# Swapping side chains in a minibinder against BioD

The target is ATP-dependent dethiobiotin synthetase BioD.

Target sequence: MKEFFITGTDTDAGKTHVTSLLLKLLAQHKKQAIGFKPLASGCEMAFDQLVNADALILMESATVSAKYDIINPFAFAPAIAPHIAAEQAGVTITADKLSSAYKNVKQQGADYILTEGAGGWALPISNTDYLYNWVKAEQLPVILVVGMKLGCLNHALLTAAHMQSMGINCIGWIANQVDPNMDEYQANLDSLKLRLPFPILAISPYSEQTPKLQIYKTLLENFALNT

Starting binder: MSKNKKKVKEIEIADPDKYGDDPPPGILYLAKKDGDAIEIIFYAKKSKVDEENLNAVRRLGDKLKKKMPGVESVSIEIVD

Folding the sequences together gives this model.
Amino acid sequence: MKEFFITGTDTDAGKTHVTSLLLKLLAQHKKQAIGFKPLASGCEMAFDQLVNADALILMESATVSAKYDIINPFAFAPAIAPHIAAEQAGVTITADKLSSAYKNVKQQGADYILTEGAGGWALPISNTDYLYNWVKAEQLPVILVVGMKLGCLNHALLTAAHMQSMGINCIGWIANQVDPNMDEYQANLDSLKLRLPFPILAISPYSEQTPKLQIYKTLLENFALNT
Amino acid sequence: MSKNKKKVKEIEIADPDKYGDDPPPGILYLAKKDGDAIEIIFYAKKSKVDEENLNAVRRLGDKLKKKMPGVESVSIEIVD
Repeated sequence: MKEFFITGTDTDAGKTHVTSLLLKLLAQHKKQAIGFKPLASGCEMAFDQLVNADALILMESATVSAKYDIINPFAFAPAIAPHIAAEQAGVTITADKLSSAYKNVKQQGADYILTEGAGGWALPISNTDYLYNWVKAEQLPVILVVGMKLGCLNHALLTAAHMQSMGINCIGWIANQVDPNMDEYQANLDSLKLRLPFPILAISPYSEQTPKLQIYKTLLENFALNT
Repeated sequence: MSKNKKKVKEIEIADPDKYGDDPPPGILYLAKKDGDAIEIIFYAKKSKVDEENLNAVRRLGDKLKKKMPGVESVSIEIVD
């Protein structure tokens, strides 16, 4: 089984877009893959169920089907920080509850699990805990999605420093062009390649029609797609 | 009386090859593909349709159109 955690430099880095493309890459290689969105705020209440568009996108992109509640077990209606929404709903999110939900995903028959985070890397899940502590406890390899826009160098470098201080296994990063008009895009991309302590895995160019990853060999090796 | 028996909600991603054009029971999200074009269909039971539920599905559809490349249409099919 191959397991990956996809985090981002901020809420709008494009985690869902990149995770969807990774699931579709696995589907193109005829792999059994599932996406997991454990925490989501800003969900719509439809037919007595809280539903998140990011979770639906992951479910559409996956080759293994599962019930919605398996894919998105912690769903909240308000479009606010997940730990605040959880408190308002009287729900306690813990690493143990996240691990129990993850065990249910592992039982769905997939060979690949791609877990999408919420917000940025340092996401609180309670007054005393962060999602990254669960990621470390599960020993998940991490992929950092860098939303290429003004300010991304600071966010990416600080995120990388925190990951290194915790001994997180970050296998690399993906440049996601969230702004088609970013000034000096290539210069910023080159600066990140030089400064980040882990390899670039892919580039996701801005596209409204047929999005695809420009894939580096290291991504194929980590996904066992080049054997 | 089991307090948990009636809380199960059914939103599943349908495999088009499994269901064809027939909707499964309950509410369902379906993405049909024709080449690069995507049609999103939410199936809703007539007995559970009201304005609040329809508006929630429309907002979900709008978010999906914004985030999923190739989505040409989003529709709600009301079924018995």

Every structure here, and the effect of every swap, is inferred from a computer model rather than measured.

## Lys9 to Glu, Ala56 to Arg

Against the starting design, this mutant's predicted binding is far worse, with no reliable placement on the target. Lys9 had no steady contact, but Ala56 sat against target Ala46, where arginine may be too bulky.

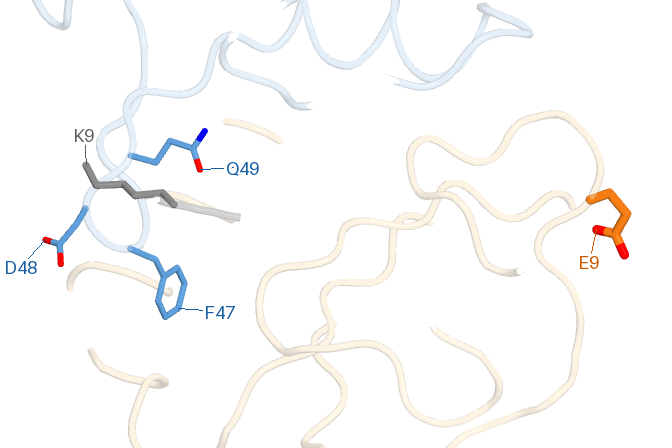
Lys9 to Glu, overlaid on the earlier pose near target Phe47, Asp48 and Gln49, with the old side chain gray, the new orange and the target blue. Each close-up shows one of several predicted models, with close polar atoms joined by dashes; the text follows the consensus of the predictions, so the two can differ.

## Ala31 to Arg, Leu60 to Ala

The modelled complex is much weaker, and its geometry uncertain. Ala31 touched target Glu60, while Leu60, on the binder's helix, covered target Glu44 and Val51. Trimming that leucine could leave a hollow, though the arginine may also contribute.

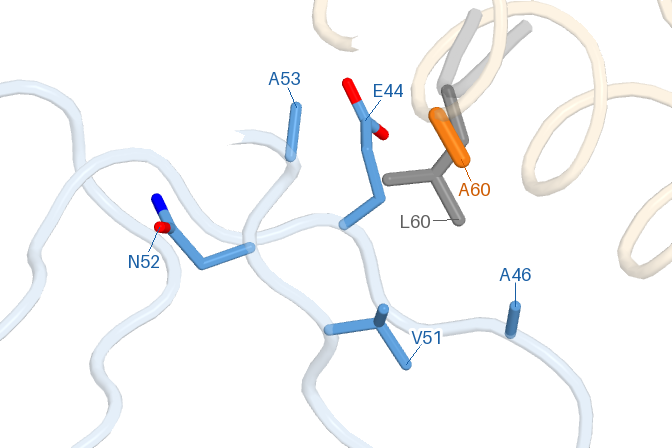
Leu60 to Ala, overlaid on the earlier pose near target Glu44, Val51 and Ala53.

## Phe42 to Met, Leu60 to Phe

Predicted affinity falls sharply, again without a dependable pose. Phe42 only grazed target Leu56. With both smaller and larger replacements faring badly, I suspect binder position 60 needs leucine's shape, although neither swap came alone.

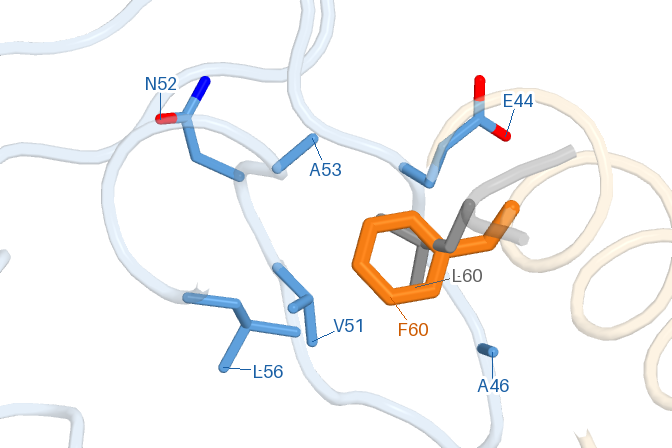
Leu60 to Phe beside target Glu44, Val51 and Ala53.

## Val49 to Ile, Leu64 to Pro

This mutant is expected to bind far less tightly, and finds no convincing position. Val49 only brushed target Phe47, whereas Leu64 nestled against target Ala53, Leu56 and Ile57. Proline probably sacrifices that packing and distorts the binder's helix.

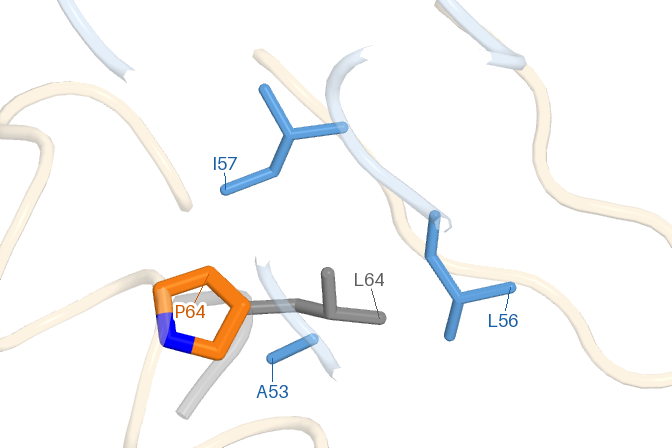
Leu64 to Pro beside target Ala53, Leu56 and Ile57.

## Ile13 to Phe, Ile27 to Trp, Lys63 to His

Binding is predicted to be far worse, with no trustworthy pose. The isoleucines lay against target Leu56 and Phe47, respectively, where larger rings may crowd. Lys63 made a salt bridge to target Glu44 and a hydrogen bond to the target's Gly42 backbone, which shorter, mostly neutral histidine would struggle to keep.

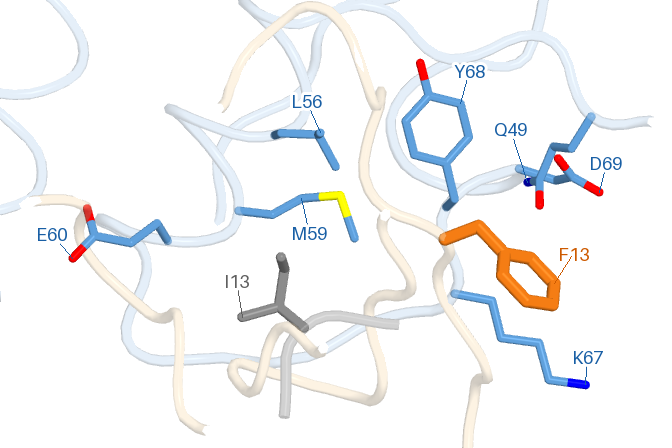
Ile13 to Phe, overlaid on the earlier pose near target Gln49, Leu56 and Tyr68.

## Phe42 to Gly, Lys63 to Tyr

The modelled complex holds less tightly, and the binder shifts. Tyr63 lies against target Ala53 and Ile57 and hydrogen-bonds to target Asp54, but both of lysine's polar links are gone. Gly42 has no steady contact, and packing around target Phe47 and Leu56 thins.

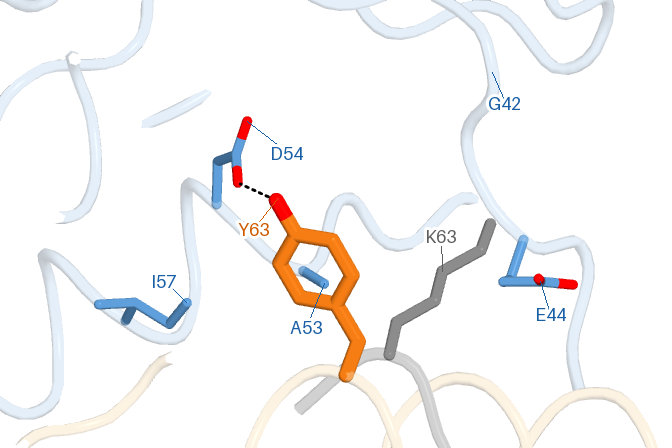
Lys63 to Tyr among target Gly42, Glu44, Ala53, Asp54 and Ile57.

## Ile11 to Val, Lys48 to Phe, Val57 to Ser

Predicted affinity falls. Val11 settles against target Met59 and Glu60, but Phe48 and Ser57 only skim target Phe47, which their predecessors pressed against. Binder Ile27 also leaves that ring, so poorer coverage of it is a plausible cause.

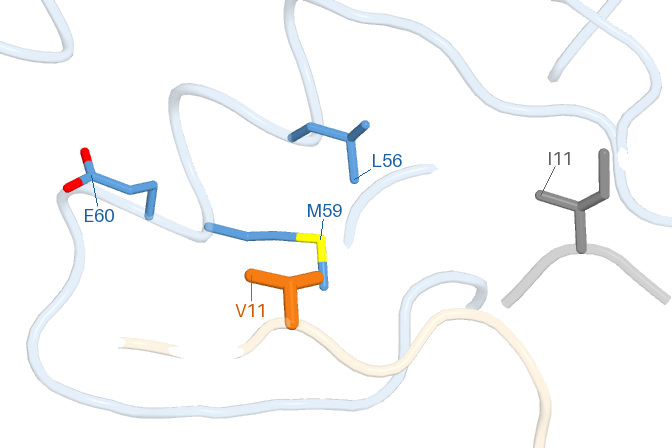
Ile11 to Val, with the old binder overlaid on the new pose, near target Leu56, Met59 and Glu60.

## Pro24 to Ala, Lys33 to Glu

This mutant is expected to bind more tightly and becomes the best design so far, carrying both swaps forward. The contacts hardly explain why. Position 24 has no steady contact either way, and position 33 trades a salt bridge with target Glu60 for like-charge proximity. Binder Asp15 does gain a salt bridge to target Lys67.

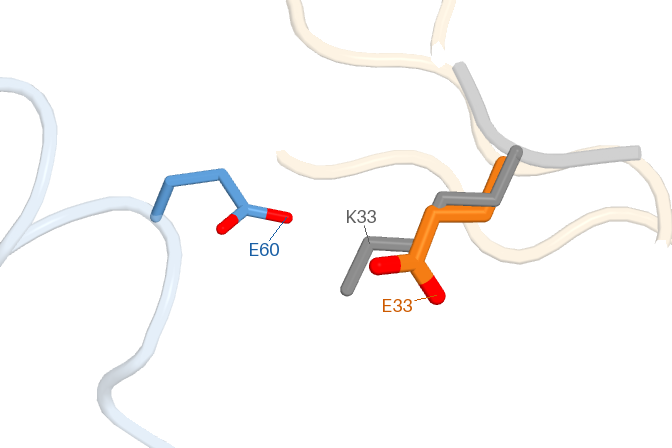
Lys33 to Glu beside target Glu60.

## Glu33 to Thr, Met68 to Ile

Predicted binding is about equal to the best design so far, so neither swap stays. Thr33 removes the like-charge pairing with target Glu60, while Ile68 keeps methionine's contact with target Ile57 but loses Glu60. The effects may be small, or may cancel.

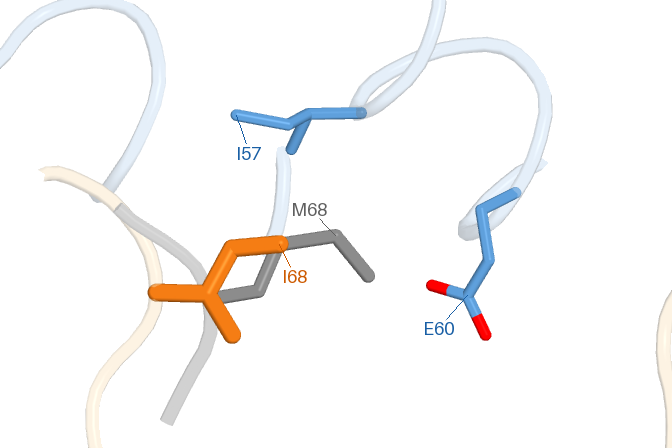
Met68 to Ile beside target Ile57 and Glu60.

## Asp15 to Trp, Ala44 to Val

The modelled complex is about as tight, and is not kept. Val44 meets target Phe47, as alanine did. Trp15 finds no steady partner, and the salt bridges from binder Asp15 and Asp17 to target Lys67 disappear, suggesting they are dispensable.

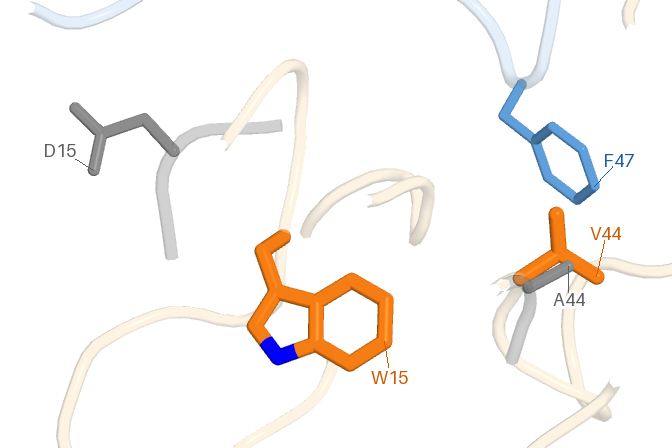
Asp15 to Trp and Ala44 to Val, with the old binder overlaid on the new pose and target Phe47 shown.

## Gly26 to Ile, Pro69 to Val

Predicted affinity rises greatly, and both swaps enter the best design so far. Ile26 gives a binder strand a hydrophobic contact with target Phe47 that glycine lacked. Pro69 touched target His17 and Pro211; Val69 lies along the target loop at Gln209, Thr210 and Pro211. Binder Ile38 and Ile40 also gain target Glu60 and Leu56, respectively. Either swap could drive the improvement.

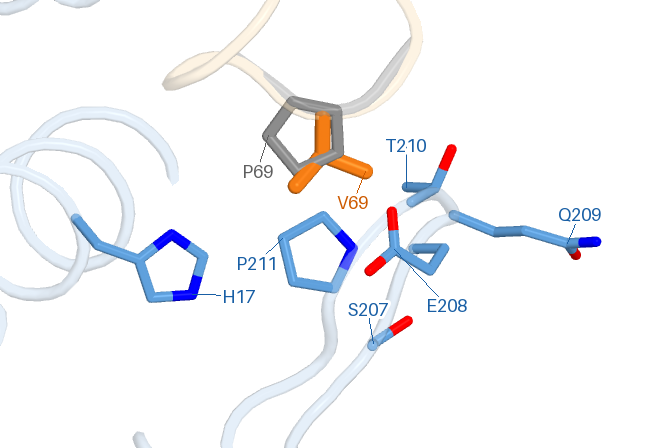
Pro69 to Val near target His17 and the loop from Ser207 to Pro211.

## Tyr43 to Phe, Lys63 to Gln, Val69 to Pro

This mutant is expected to bind less tightly than the best design so far. Gln63 hydrogen-bonds to target Glu44, but the salt bridge and the link to target Gly42 are lost. Pro69 retains only Pro211 of the target loop, and Phe43 loses a glancing touch on target Phe47.

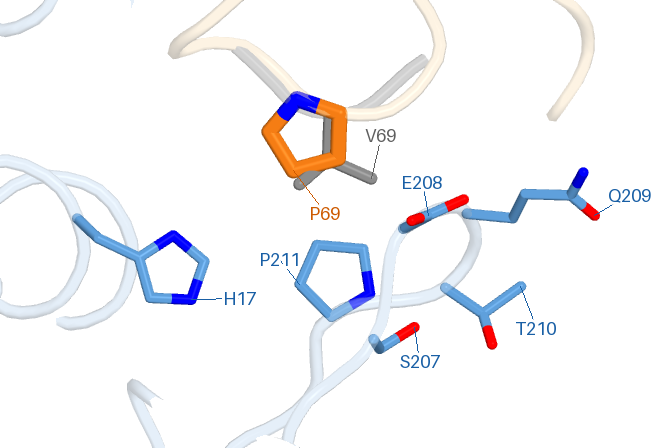
Val69 to Pro near target Gln209, Thr210 and Pro211.

## Lys5 to Tyr, Ala44 to Val

Predicted binding is essentially unchanged, and neither swap is retained. Position 5 has no steady target contact before or after, and Val44 simply takes over alanine's contact with target Phe47.

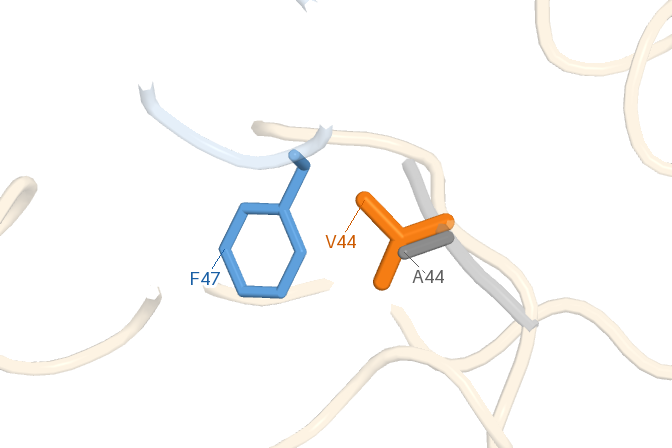
Ala44 to Val beside target Phe47.

## Lys63 to Gln, Val69 to Pro

The modelled complex is weaker, so the earlier loss with this pair did not require Phe43. Gln63 now only rests against target Ala53, without lysine's polar links. Pro69 touches target Gln209 and Pro211 but misses Thr210. Either change could be responsible.

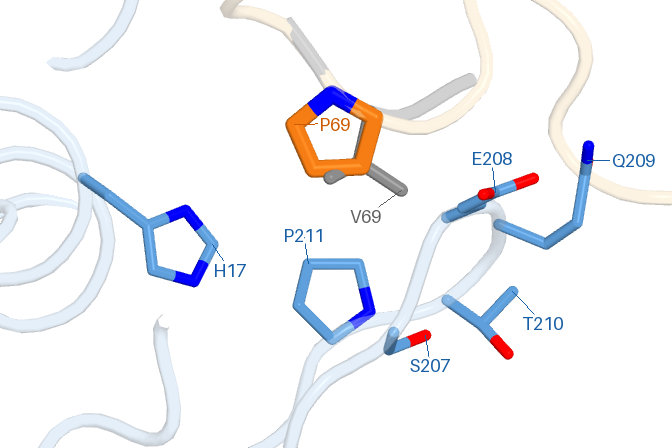
Val69 to Pro beside the target loop from Ser207 to Pro211.

## Pro23 to Val, Ala44 to Val, Val69 to Pro

Predicted affinity falls, even with Lys63 intact. Position 23 still has no steady contact, and Val44 meets target Phe47 as before. Pro69 reaches target His17, Glu208, Gln209 and Pro211, but not Thr210. Every return to proline also costs binder Ile38 its contact with target Glu60, hinting that Val69 helps seat the whole binder.

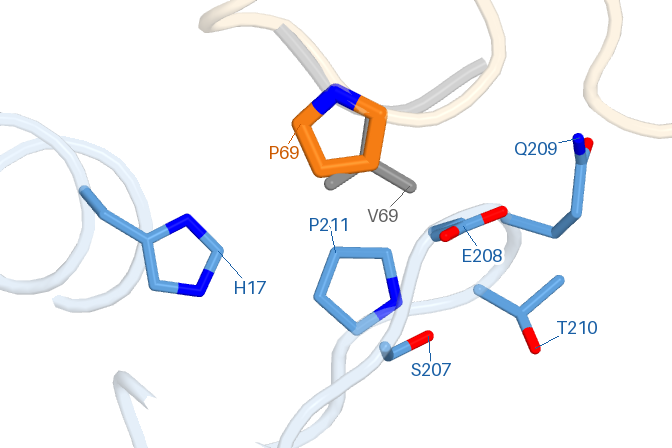
Val69 to Pro near target His17, Glu208, Gln209, Thr210 and Pro211.

## Ile13 to His, Lys48 to Arg

This mutant is expected to bind less tightly. Arg48 preserves the salt bridge to target Asp48. His13 keeps isoleucine's contacts with target Gln49 and Val51, adds Tyr68, and hydrogen-bonds to Gln49 and the target's Leu50 backbone. Those gains don't explain the result; burying a polar ring may cost more than they repay.

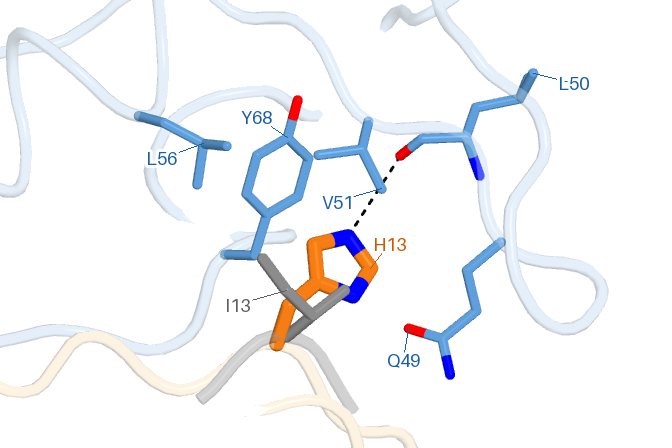
Ile13 to His among target Gln49, Leu50, Val51 and Tyr68.

## Asp15 to Thr, Phe42 to Tyr, Lys48 to His

Predicted binding is far worse. Thr15 and His48 give up salt bridges to target Lys67 and Asp48, respectively, though His48 touches target Phe47. Tyr42 loses phenylalanine's packing against target Ala46 and Phe47. Binder Ile38 and Ile40 also disengage, suggesting a wider loosening that I can't assign to one swap.

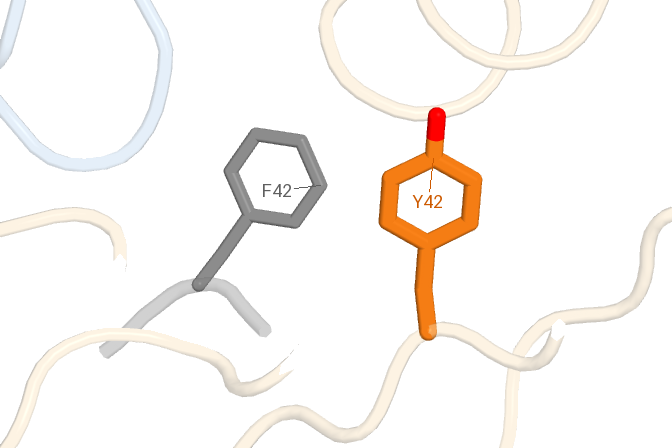
Phe42 to Tyr, with the old binder overlaid on the new pose and no target residue close enough to draw.

## Ala14 to Gly, Pro25 to Val, Ala44 to Val

The modelled complex is tighter, and all three swaps are kept. Positions 14 and 25 have no steady target contact before or after. Val44 remains against target Phe47, now joined by binder Lys48 and Val49. Since Val44 brought no gain in earlier combinations, the other swaps may help indirectly by adjusting the backbone.

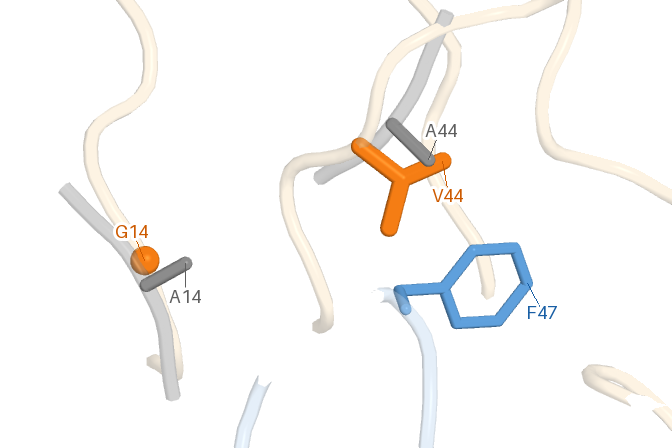
Ala44 to Val and Ala14 to Gly, with target Phe47 shown.

## What the target wants

That last mutant is the best overall, with a confidently modelled interface and far better predicted binding than the start. It carries Gly14, Ala24, Val25, Ile26, Glu33, Val44 and Val69.

Final binder: MSKNKKKVKEIEIGDPDKYGDDPAVIILYLAKEDGDAIEIIFYVKKSKVDEENLNAVRRLGDKLKKKMVGVESVSIEIVD

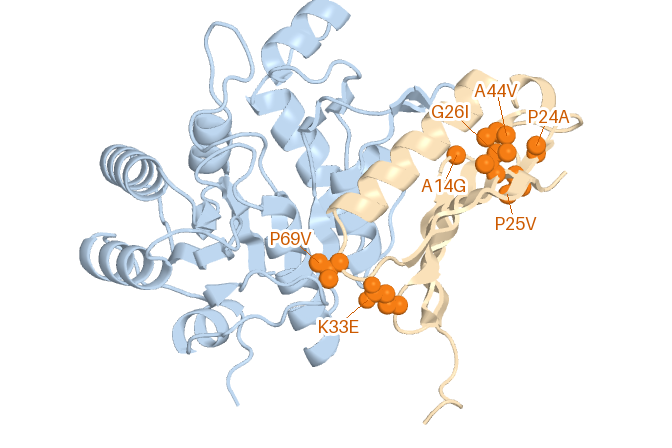
The final complex, with the target pale blue, the binder pale orange and side chains that differ from the start as orange spheres.

The predictions favor surrounding target Phe47 with aliphatic side chains, here Ile26, Val44, Val49 and Val57, while binder Asn53 hydrogen-bonds to its backbone. On the binder's helix, they favor a small residue at 56 and leucines at 60 and 64, covering target Ala46, Val51, Ala53, Leu56 and Ile57. Positive charges flank that patch: binder Arg59 and Lys63 pair with target Glu44, Lys67 with target Asp54, and Lys48 with target Asp48. Beyond the helix, they favor Val69 against the target's Pro211 loop.

They disfavor proline at binder positions 64 and 69, resizing Leu60, replacing Lys63 or Phe42, and putting rings at position 13. Salt bridges to target Glu60 and Lys67 appear optional. Because every mutant combines swaps, these preferences remain inferences from patterns across the run.